# Pairing with a strand among lysines: a minibinder for a DUF6756 family protein

The target is a DUF6756 family protein from Megamonas funiformis, and the sequence shown may be only one of its domains. The site poses a mixed chemical problem. The target offers a strand, Tyr148 to Lys153, whose backbone can hydrogen-bond with a strand from a binder. Its side chains alternate between greasy or aromatic groups and small polar ones. Around it lie several lysines, with the acidic Asp41 and Glu48 among them. A binder must therefore pair its backbone, cover the greasy patches and place its charges with care.

Target sequence: MSFIKDNIMDTTKRLNISLKKLSEQEKILLKNNIKKFLKKDTKFFLWEMLKNYTCVQHKEAWSWIKDFIKNTKCIMFFNYQDEKEAYFLDNGNILQSLLSETYNFEFYITNETYEYLLCFNHHDVLFATGTAEAWLSSYAKQKKISIYSITYK

Starting minibinder, 68 residues: EIYLTYNDTPFRIPVEKVDGIYRFRVYDEDGNLVTSGESSTDYVVFTVPVRDPDGNIVERRVRIRVDQ

The predicted pose of the binder on its target:
Amino acid sequence: MSFIKDNIMDTTKRLNISLKKLSEQEKILLKNNIKKFLKKDTKFFLWEMLKNYTCVQHKEAWSWIKDFIKNTKCIMFFNYQDEKEAYFLDNGNILQSLLSETYNFEFYITNETYEYLLCFNHHDVLFATGTAEAWLSSYAKQKKISIYSITYK
Amino acid sequence: EIYLTYNDTPFRIPVEKVDGIYRFRVYDEDGNLVTSGESSTDYVVFTVPVRDPDGNIVERRVRIRVDQ
């Protein structure tokens, strides 16, 4: 059992919340669908493989994600070498509560229709692609935080 | 070639690899050379002049992946 899985289990028990793990078939679907955001390349971290992204380095950027998720369901997952399990989260408040009480680990967020991919990495960089790009750009502008976007062509 | 937009300011960044060294040039929207450099790793770091939210022109650091 990985350090991340242990931390999530302890935290969910302490907070009296329940997370549903993705089945093996649901994880296969996740892996296949997120490929659309990735270059045809193999790097150590998925965030190194993004075709297009908008990003910001900020220690608190993980806490902004709840404002994008709002009341929608999302999926939290990790680099395979870090943690093989993935979890359904019911809404942004559940996500915020969990992340507020867990150790600082690198994670990815998408939804069941794979419209976006978010990553908060181990350098405190929030990466956004798909529909999350427009949200992060608008959020940063509203907060007067500098942000940049990259496209590889 | 890499396209960067920093706070709505666009830059075009052609990259070439010669003998294991990446060479890059950063051009602004008007085609002016802003900066250039070399890297022996997959990443480059450089600065670009951008307008901050208060309207001031400031230098901002960018770190991006340049390998193919």

All structures and binding changes described here are computed by a model that predicts structures; none is measured.

In the starting design, binder strand 1 runs antiparallel to the target strand. The backbones of binder Glu1, Tyr3 and Thr5 pair with target Lys153, Thr151 and Ser149. Between them, binder Ile2, Leu4 and Tyr6 lay their side chains on target Tyr152, Ile150 and Tyr148.

## The paired strands

The first candidate carries Arg63→Gln, on binder strand 7. It is predicted to be tolerated, with binding about level with the starting design, which remains the parent sequence. Arg63 hydrogen-bonds to target Tyr148 through its backbone; Gln63 makes only marginal contact there. Since the arginine side chain has no listed partner, its charge is probably dispensable.

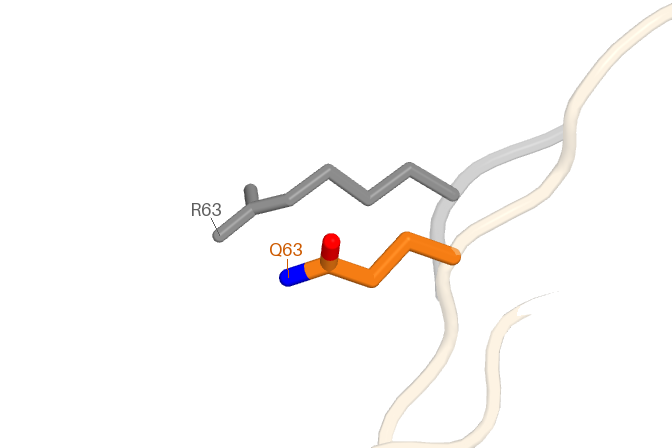
Close-up of Arg63→Gln, with the old side chain in gray and the new one in orange; target residues are blue wherever a close-up includes them, and none is near enough here. Dashes in these pictures mark polar contacts in a single prediction; the discussion ignores those that don't recur across predictions.

Next comes Glu1→His, at the start of binder strand 1. Predicted binding is essentially unchanged, and the parent sequence stays as it was. Both residues pair backbone to backbone with target Lys153. That bond does not depend on the side chain, which may be why the swap costs so little.

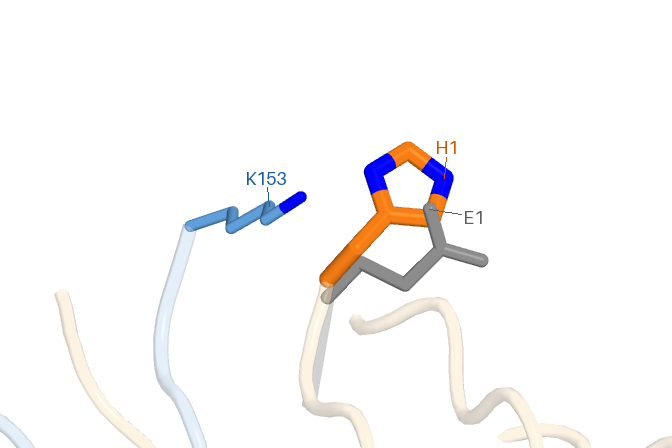
Close-up of Glu1→His beside target Lys153.

Further along the same strand, Thr5→Tyr replaces a small side chain with a large aromatic one. This too is predicted to be tolerated, and is not carried forward. The backbone pairing with target Ser149 survives, and the added ring gains no listed contact, so extra size appears neither useful nor harmful here.

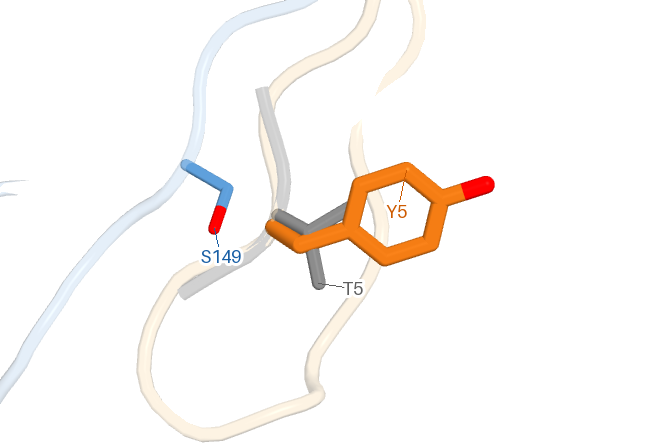
Close-up of Thr5→Tyr beside target Ser149.

## Strand 2 and the loop near Lys144

Pro10→Lys lies on binder strand 2, away from the target. The substitution is predicted to be advantageous, and it enters the parent sequence. Neither proline nor lysine has a steady contact with the target, so the interface does not explain the gain.

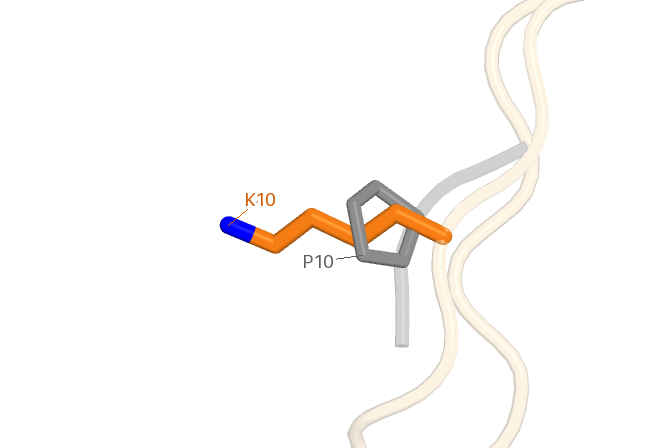
Close-up of Pro10→Lys, with no target residue near enough to be drawn.

Asp54→Ser sits in a binder loop near target Lys144. Predicted binding is weaker, and the substitution is dropped. Asp54 only grazes Lys144, and Ser54 has no steady contact. Elsewhere, binder Arg65 trades its salt bridge with target Glu48 for one with Asp41 and comes near the like-charged Lys43, while binder Asp42 gains a salt bridge with Lys43. Losing a negative charge near a lysine is a plausible cause.

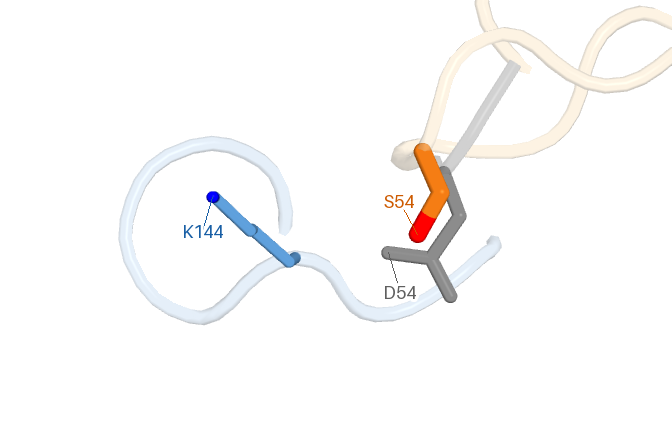
Close-up of Asp54→Ser beside target Lys144.

## The side chains of strand 1

Leu4→Val/Tyr6→Glu changes two neighbors that cover the target strand. The pair is predicted to be severely damaging, so the parent sequence stands. Val4 still packs against target Tyr148 but loses Ile150, and Glu6 makes only slight contact where Tyr6 had packed against Tyr148. Binder Val62 now packs on Tyr148, and Arg65 shifts from Glu48 to Asp41. Less greasy cover probably hurts, but this candidate cannot divide the blame.

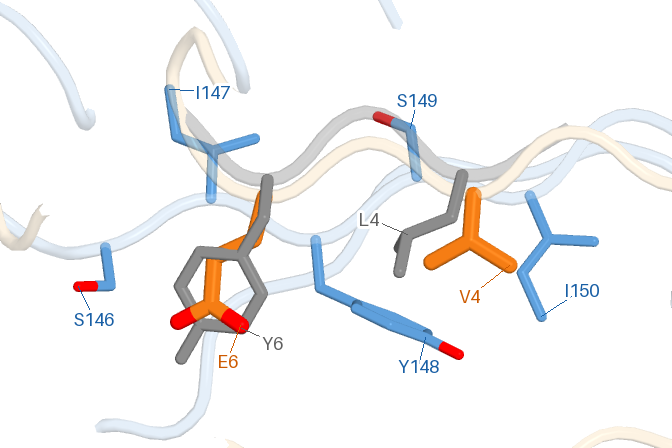
Close-up of Leu4→Val/Tyr6→Glu with target Ser146, Ile147, Tyr148, Ser149 and Ile150.

Tyr3→Phe removes a single hydroxyl group. Binding is predicted to hold steady, and the parent sequence is kept. Phe3 retains both the backbone pairing with target Thr151 and the packing against Lys153. The ring, rather than the hydroxyl, is likely what counts.

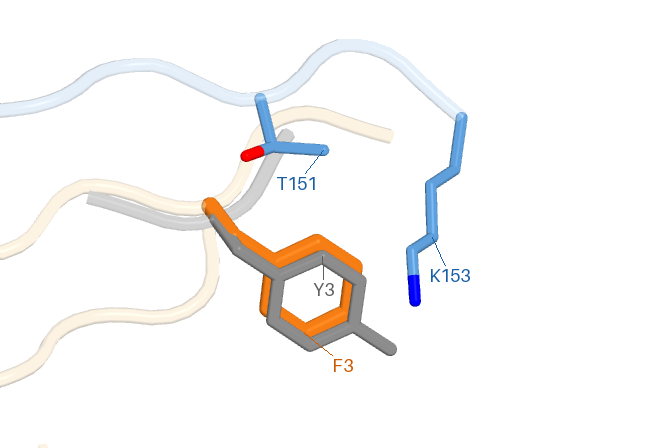
Close-up of Tyr3→Phe beside target Thr151 and Lys153.

In Tyr6→Arg, a long, positively charged side chain replaces the aromatic ring. This is predicted to be strongly damaging, and the substitution is discarded. Tyr6 packs against target Tyr148, whereas the model cannot place Arg6 with confidence. Here position 6 is changed alone, so the loss belongs to it: a charged group is probably a poor substitute for a ring against Tyr148.

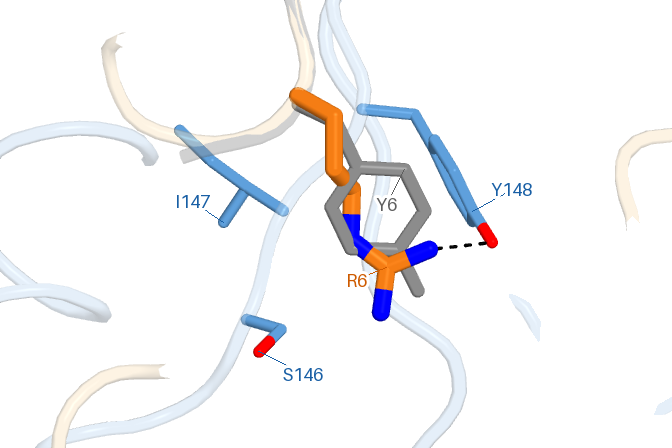
Close-up of Tyr6→Arg with target Ser146, Ile147 and Tyr148.

Tyr3→Trp/Tyr43→Gln joins a larger aromatic on strand 1 to a polar side chain on strand 6. Predicted binding is far weaker, and neither substitution is kept. Trp3 preserves the contacts with target Thr151 and Lys153, while Gln43 loses the hydrogen bond that Tyr43 makes to Glu48. Binder Asp42 gains a salt bridge with Lys43, but Arg65 nears that same lysine and Asp67 nears Asp41, each a pairing of like charges. These contacts do not settle which substitution is responsible.

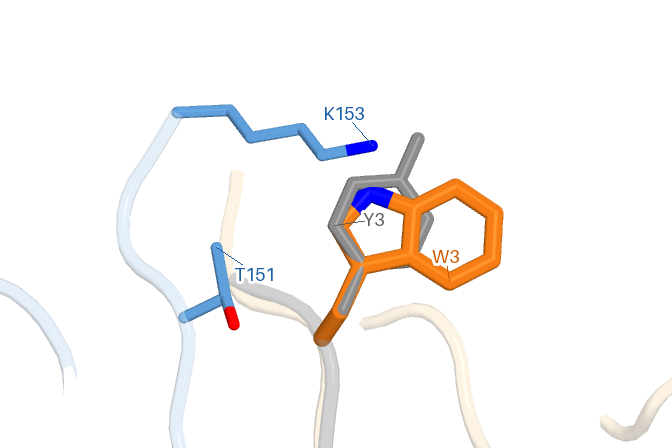
Close-up of Tyr3→Trp beside target Thr151 and Lys153.

## The start of strand 1 and the Asn7 loop

Glu1→Asp/Thr9→Asn makes two modest changes, one at the binder's first residue and one on strand 2. Together they are predicted to be advantageous, and both join the parent sequence. Asp1 keeps the backbone pairing with target Lys153, and residue 9 has no steady contact before or after. The contacts leave the gain unexplained, and the credit cannot be assigned to either one.

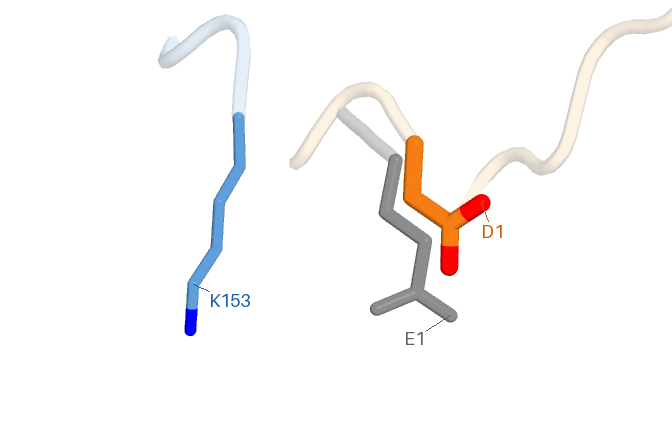
Close-up of Glu1→Asp beside target Lys153.

Asn7→Ala trims a polar side chain in the loop after strand 1. The prediction is a large loss of binding, so the asparagine stays. Asn7 hydrogen-bonds to target Ser146 and packs against it, and its side chain also bonds to the backbone of Ile147. Ala7 keeps only the backbone-to-backbone bond with Ile147. Other contacts shift as well: binder Pro53 leaves Ile145, and Arg65 gives up its salt bridge with Glu48 and its packing on Met49, despite new contacts with Lys43 and the Glu48 backbone. The missing polar group is the likeliest cause, since alanine cannot replace its hydrogen bonds.

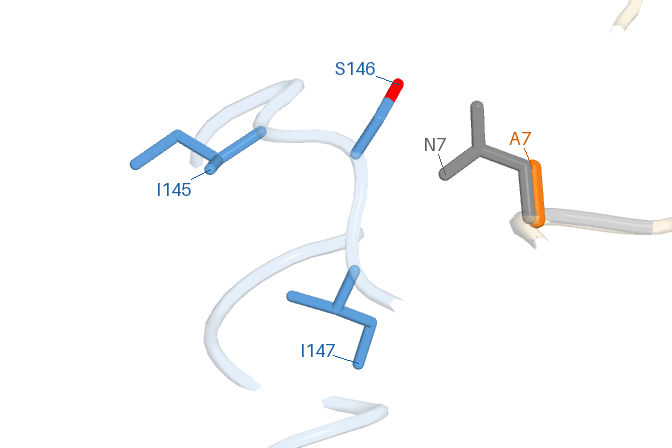
Close-up of Asn7→Ala with target Ile145, Ser146 and Ile147.

Asp1→Asn returns to the first residue and removes its charge. It is predicted to be tolerated, with no meaningful change, and Asp1 remains in the parent sequence. The backbone pairing with target Lys153 is intact again. As with histidine earlier, a negative charge at this position seems unnecessary.

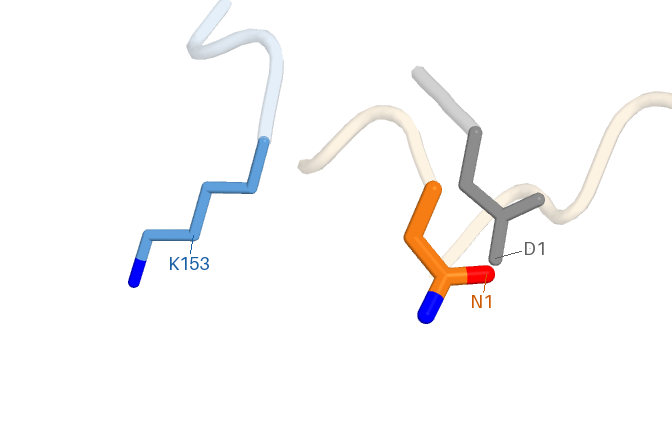
Close-up of Asp1→Asn beside target Lys153.

## Strand 6

Tyr43→Lys puts a positive charge near target Glu48. Predicted binding barely moves, and the parent sequence keeps its tyrosine. Lys43 has no steady contact, so the hydrogen bond to Glu48 is lost, and binder Arg65 leaves Met49. In return, the backbone of binder Asp67 bonds to Lys39, and Gln68 packs on Tyr152, which may offset the loss. Losing the Glu48 bond is evidently not enough by itself to explain the heavy cost of the earlier Trp3/Gln43 pair.

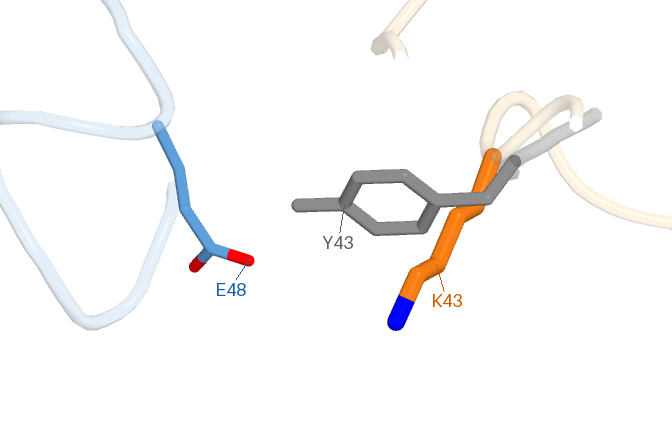
Close-up of Tyr43→Lys beside target Glu48.

Phe46→Val shrinks a greasy side chain that does not touch the target. It is predicted to be advantageous and is carried forward. Around it, binder Asp42 gains a salt bridge with target Lys43, while Arg65 swaps Glu48 for Asp41, leaves Met49 and comes near Lys43. Much the same charge shifts accompany the weaker Asp54→Ser candidate, so they are not a convincing explanation.

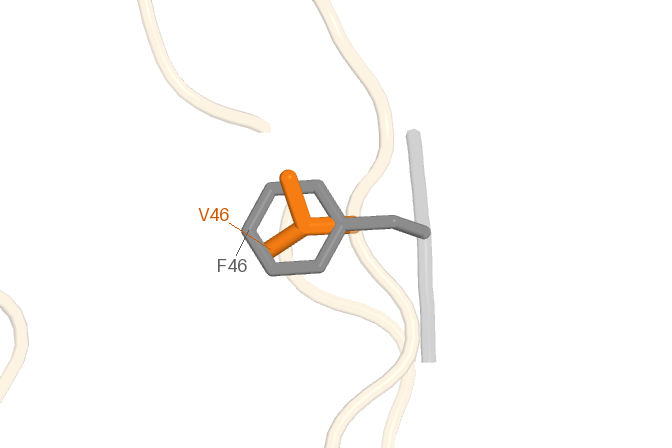
Close-up of Phe46→Val, with no target residue near enough to be drawn.

## The loops and the edge of strand 1

Asp8→Leu/Asp42→Glu alters two acidic loop residues. The pair is predicted to be damaging, and the parent sequence is unchanged. Glu42 maintains the salt bridge with target Lys43, and residue 8 has no steady contact in either version. The contacts do not account for the loss, nor do they show which substitution brings it.

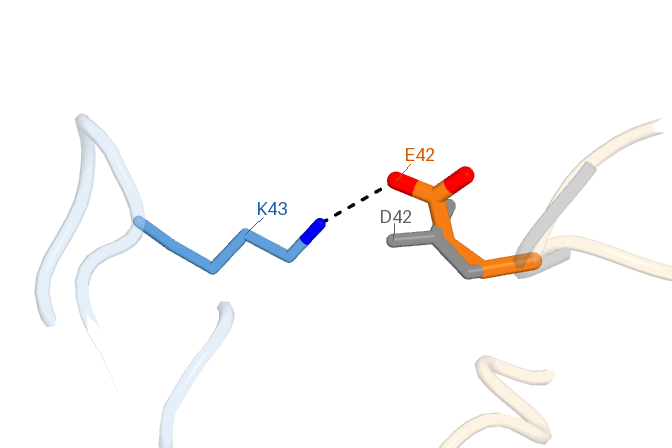
Close-up of Asp42→Glu beside target Lys43.

Ile2→Glu/Asp42→Gln places a charge on strand 1 and removes one from the loop. Predicted binding is much weaker, and both substitutions are rejected. Ile2 packs against target Tyr152 and Asp42 forms a salt bridge with Lys43; neither replacement settles into a reliable position. Losing greasy packing and a matched charge together could explain the damage, but their shares are unknown.

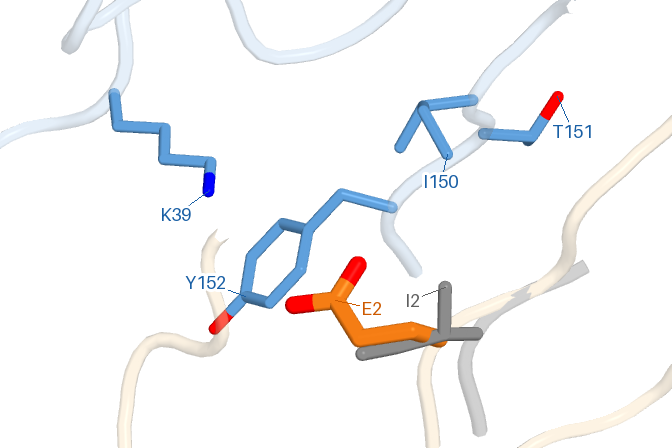
Close-up of Ile2→Glu with target Lys39, Ile150, Thr151 and Tyr152.

Asp8→Ser/Pro53→Val changes two binder loops. It is predicted to be damaging, and the parent sequence holds. Ser8, like Asp8, has no steady contact. Val53 still packs against target Lys144 and Ile145 but no longer reaches Ser146. That lost packing may contribute, though residue 8 changes too.

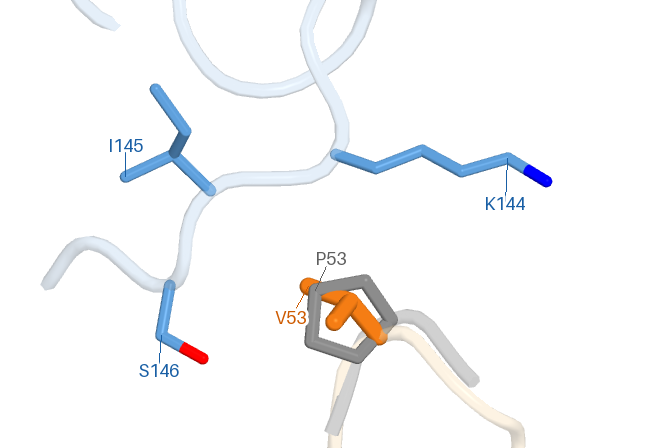
Close-up of Pro53→Val with target Lys144, Ile145 and Ser146.

## The assembled interface

The best design overall is the parent sequence that now carries Glu1→Asp, Thr9→Asn, Pro10→Lys and Phe46→Val. Its predicted binding is far stronger than that of the starting design, and its interface is modelled with confidence. Whether it binds in reality is unknown.

Best design: DIYLTYNDNKFRIPVEKVDGIYRFRVYDEDGNLVTSGESSTDYVVVTVPVRDPDGNIVERRVRIRVDQ

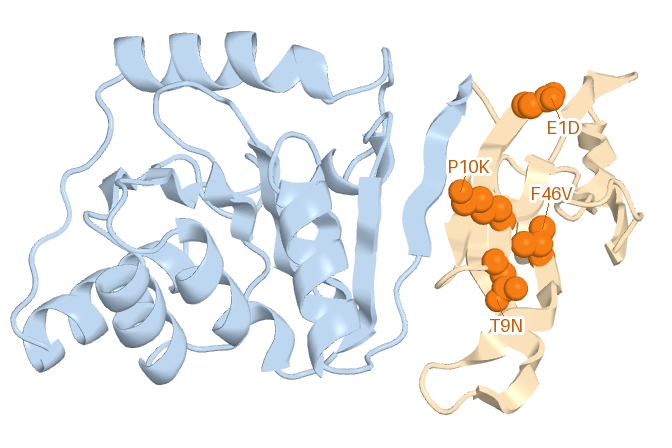
The whole final complex, with the target in pale blue, the binder in pale orange and the side chains that differ from the start as orange spheres.

## What this target wants from a binder

The predictions favor a binder strand whose backbone pairs with target Lys153, Thr151, Ser149 and Ile147. Position 1 accepts varied polar side chains as long as that pairing holds, and position 5 accepts threonine or tyrosine. Position 3 suits tyrosine or phenylalanine against Lys153; tryptophan appears only in a damaging pair, so its own effect is open.

Position 6 calls for an aromatic side chain on Tyr148, and arginine there is clearly disfavored. Greasy residues at 2 and 4 look sensible against Tyr152 and Ile150, though both are changed only alongside others. Position 7 wants asparagine, whose side chain serves Ser146 and the Ile147 backbone.

Near the lysines, the predictions favor keeping Asp54, and more tentatively Asp8, Asp42 and Pro53, which are tested only in pairs. Tyr43 can become lysine, and Arg63 can become glutamine, at little predicted cost. Arg65, which reaches Asp41 and the Glu48 backbone, is never varied, so its importance remains an assumption.

What to avoid is a charge in place of the ring at position 6, or the loss of the polar side chain at position 7. Finally, Lys10 and Val46 are each favored without touching the target, a reminder that contacts alone do not explain every predicted gain.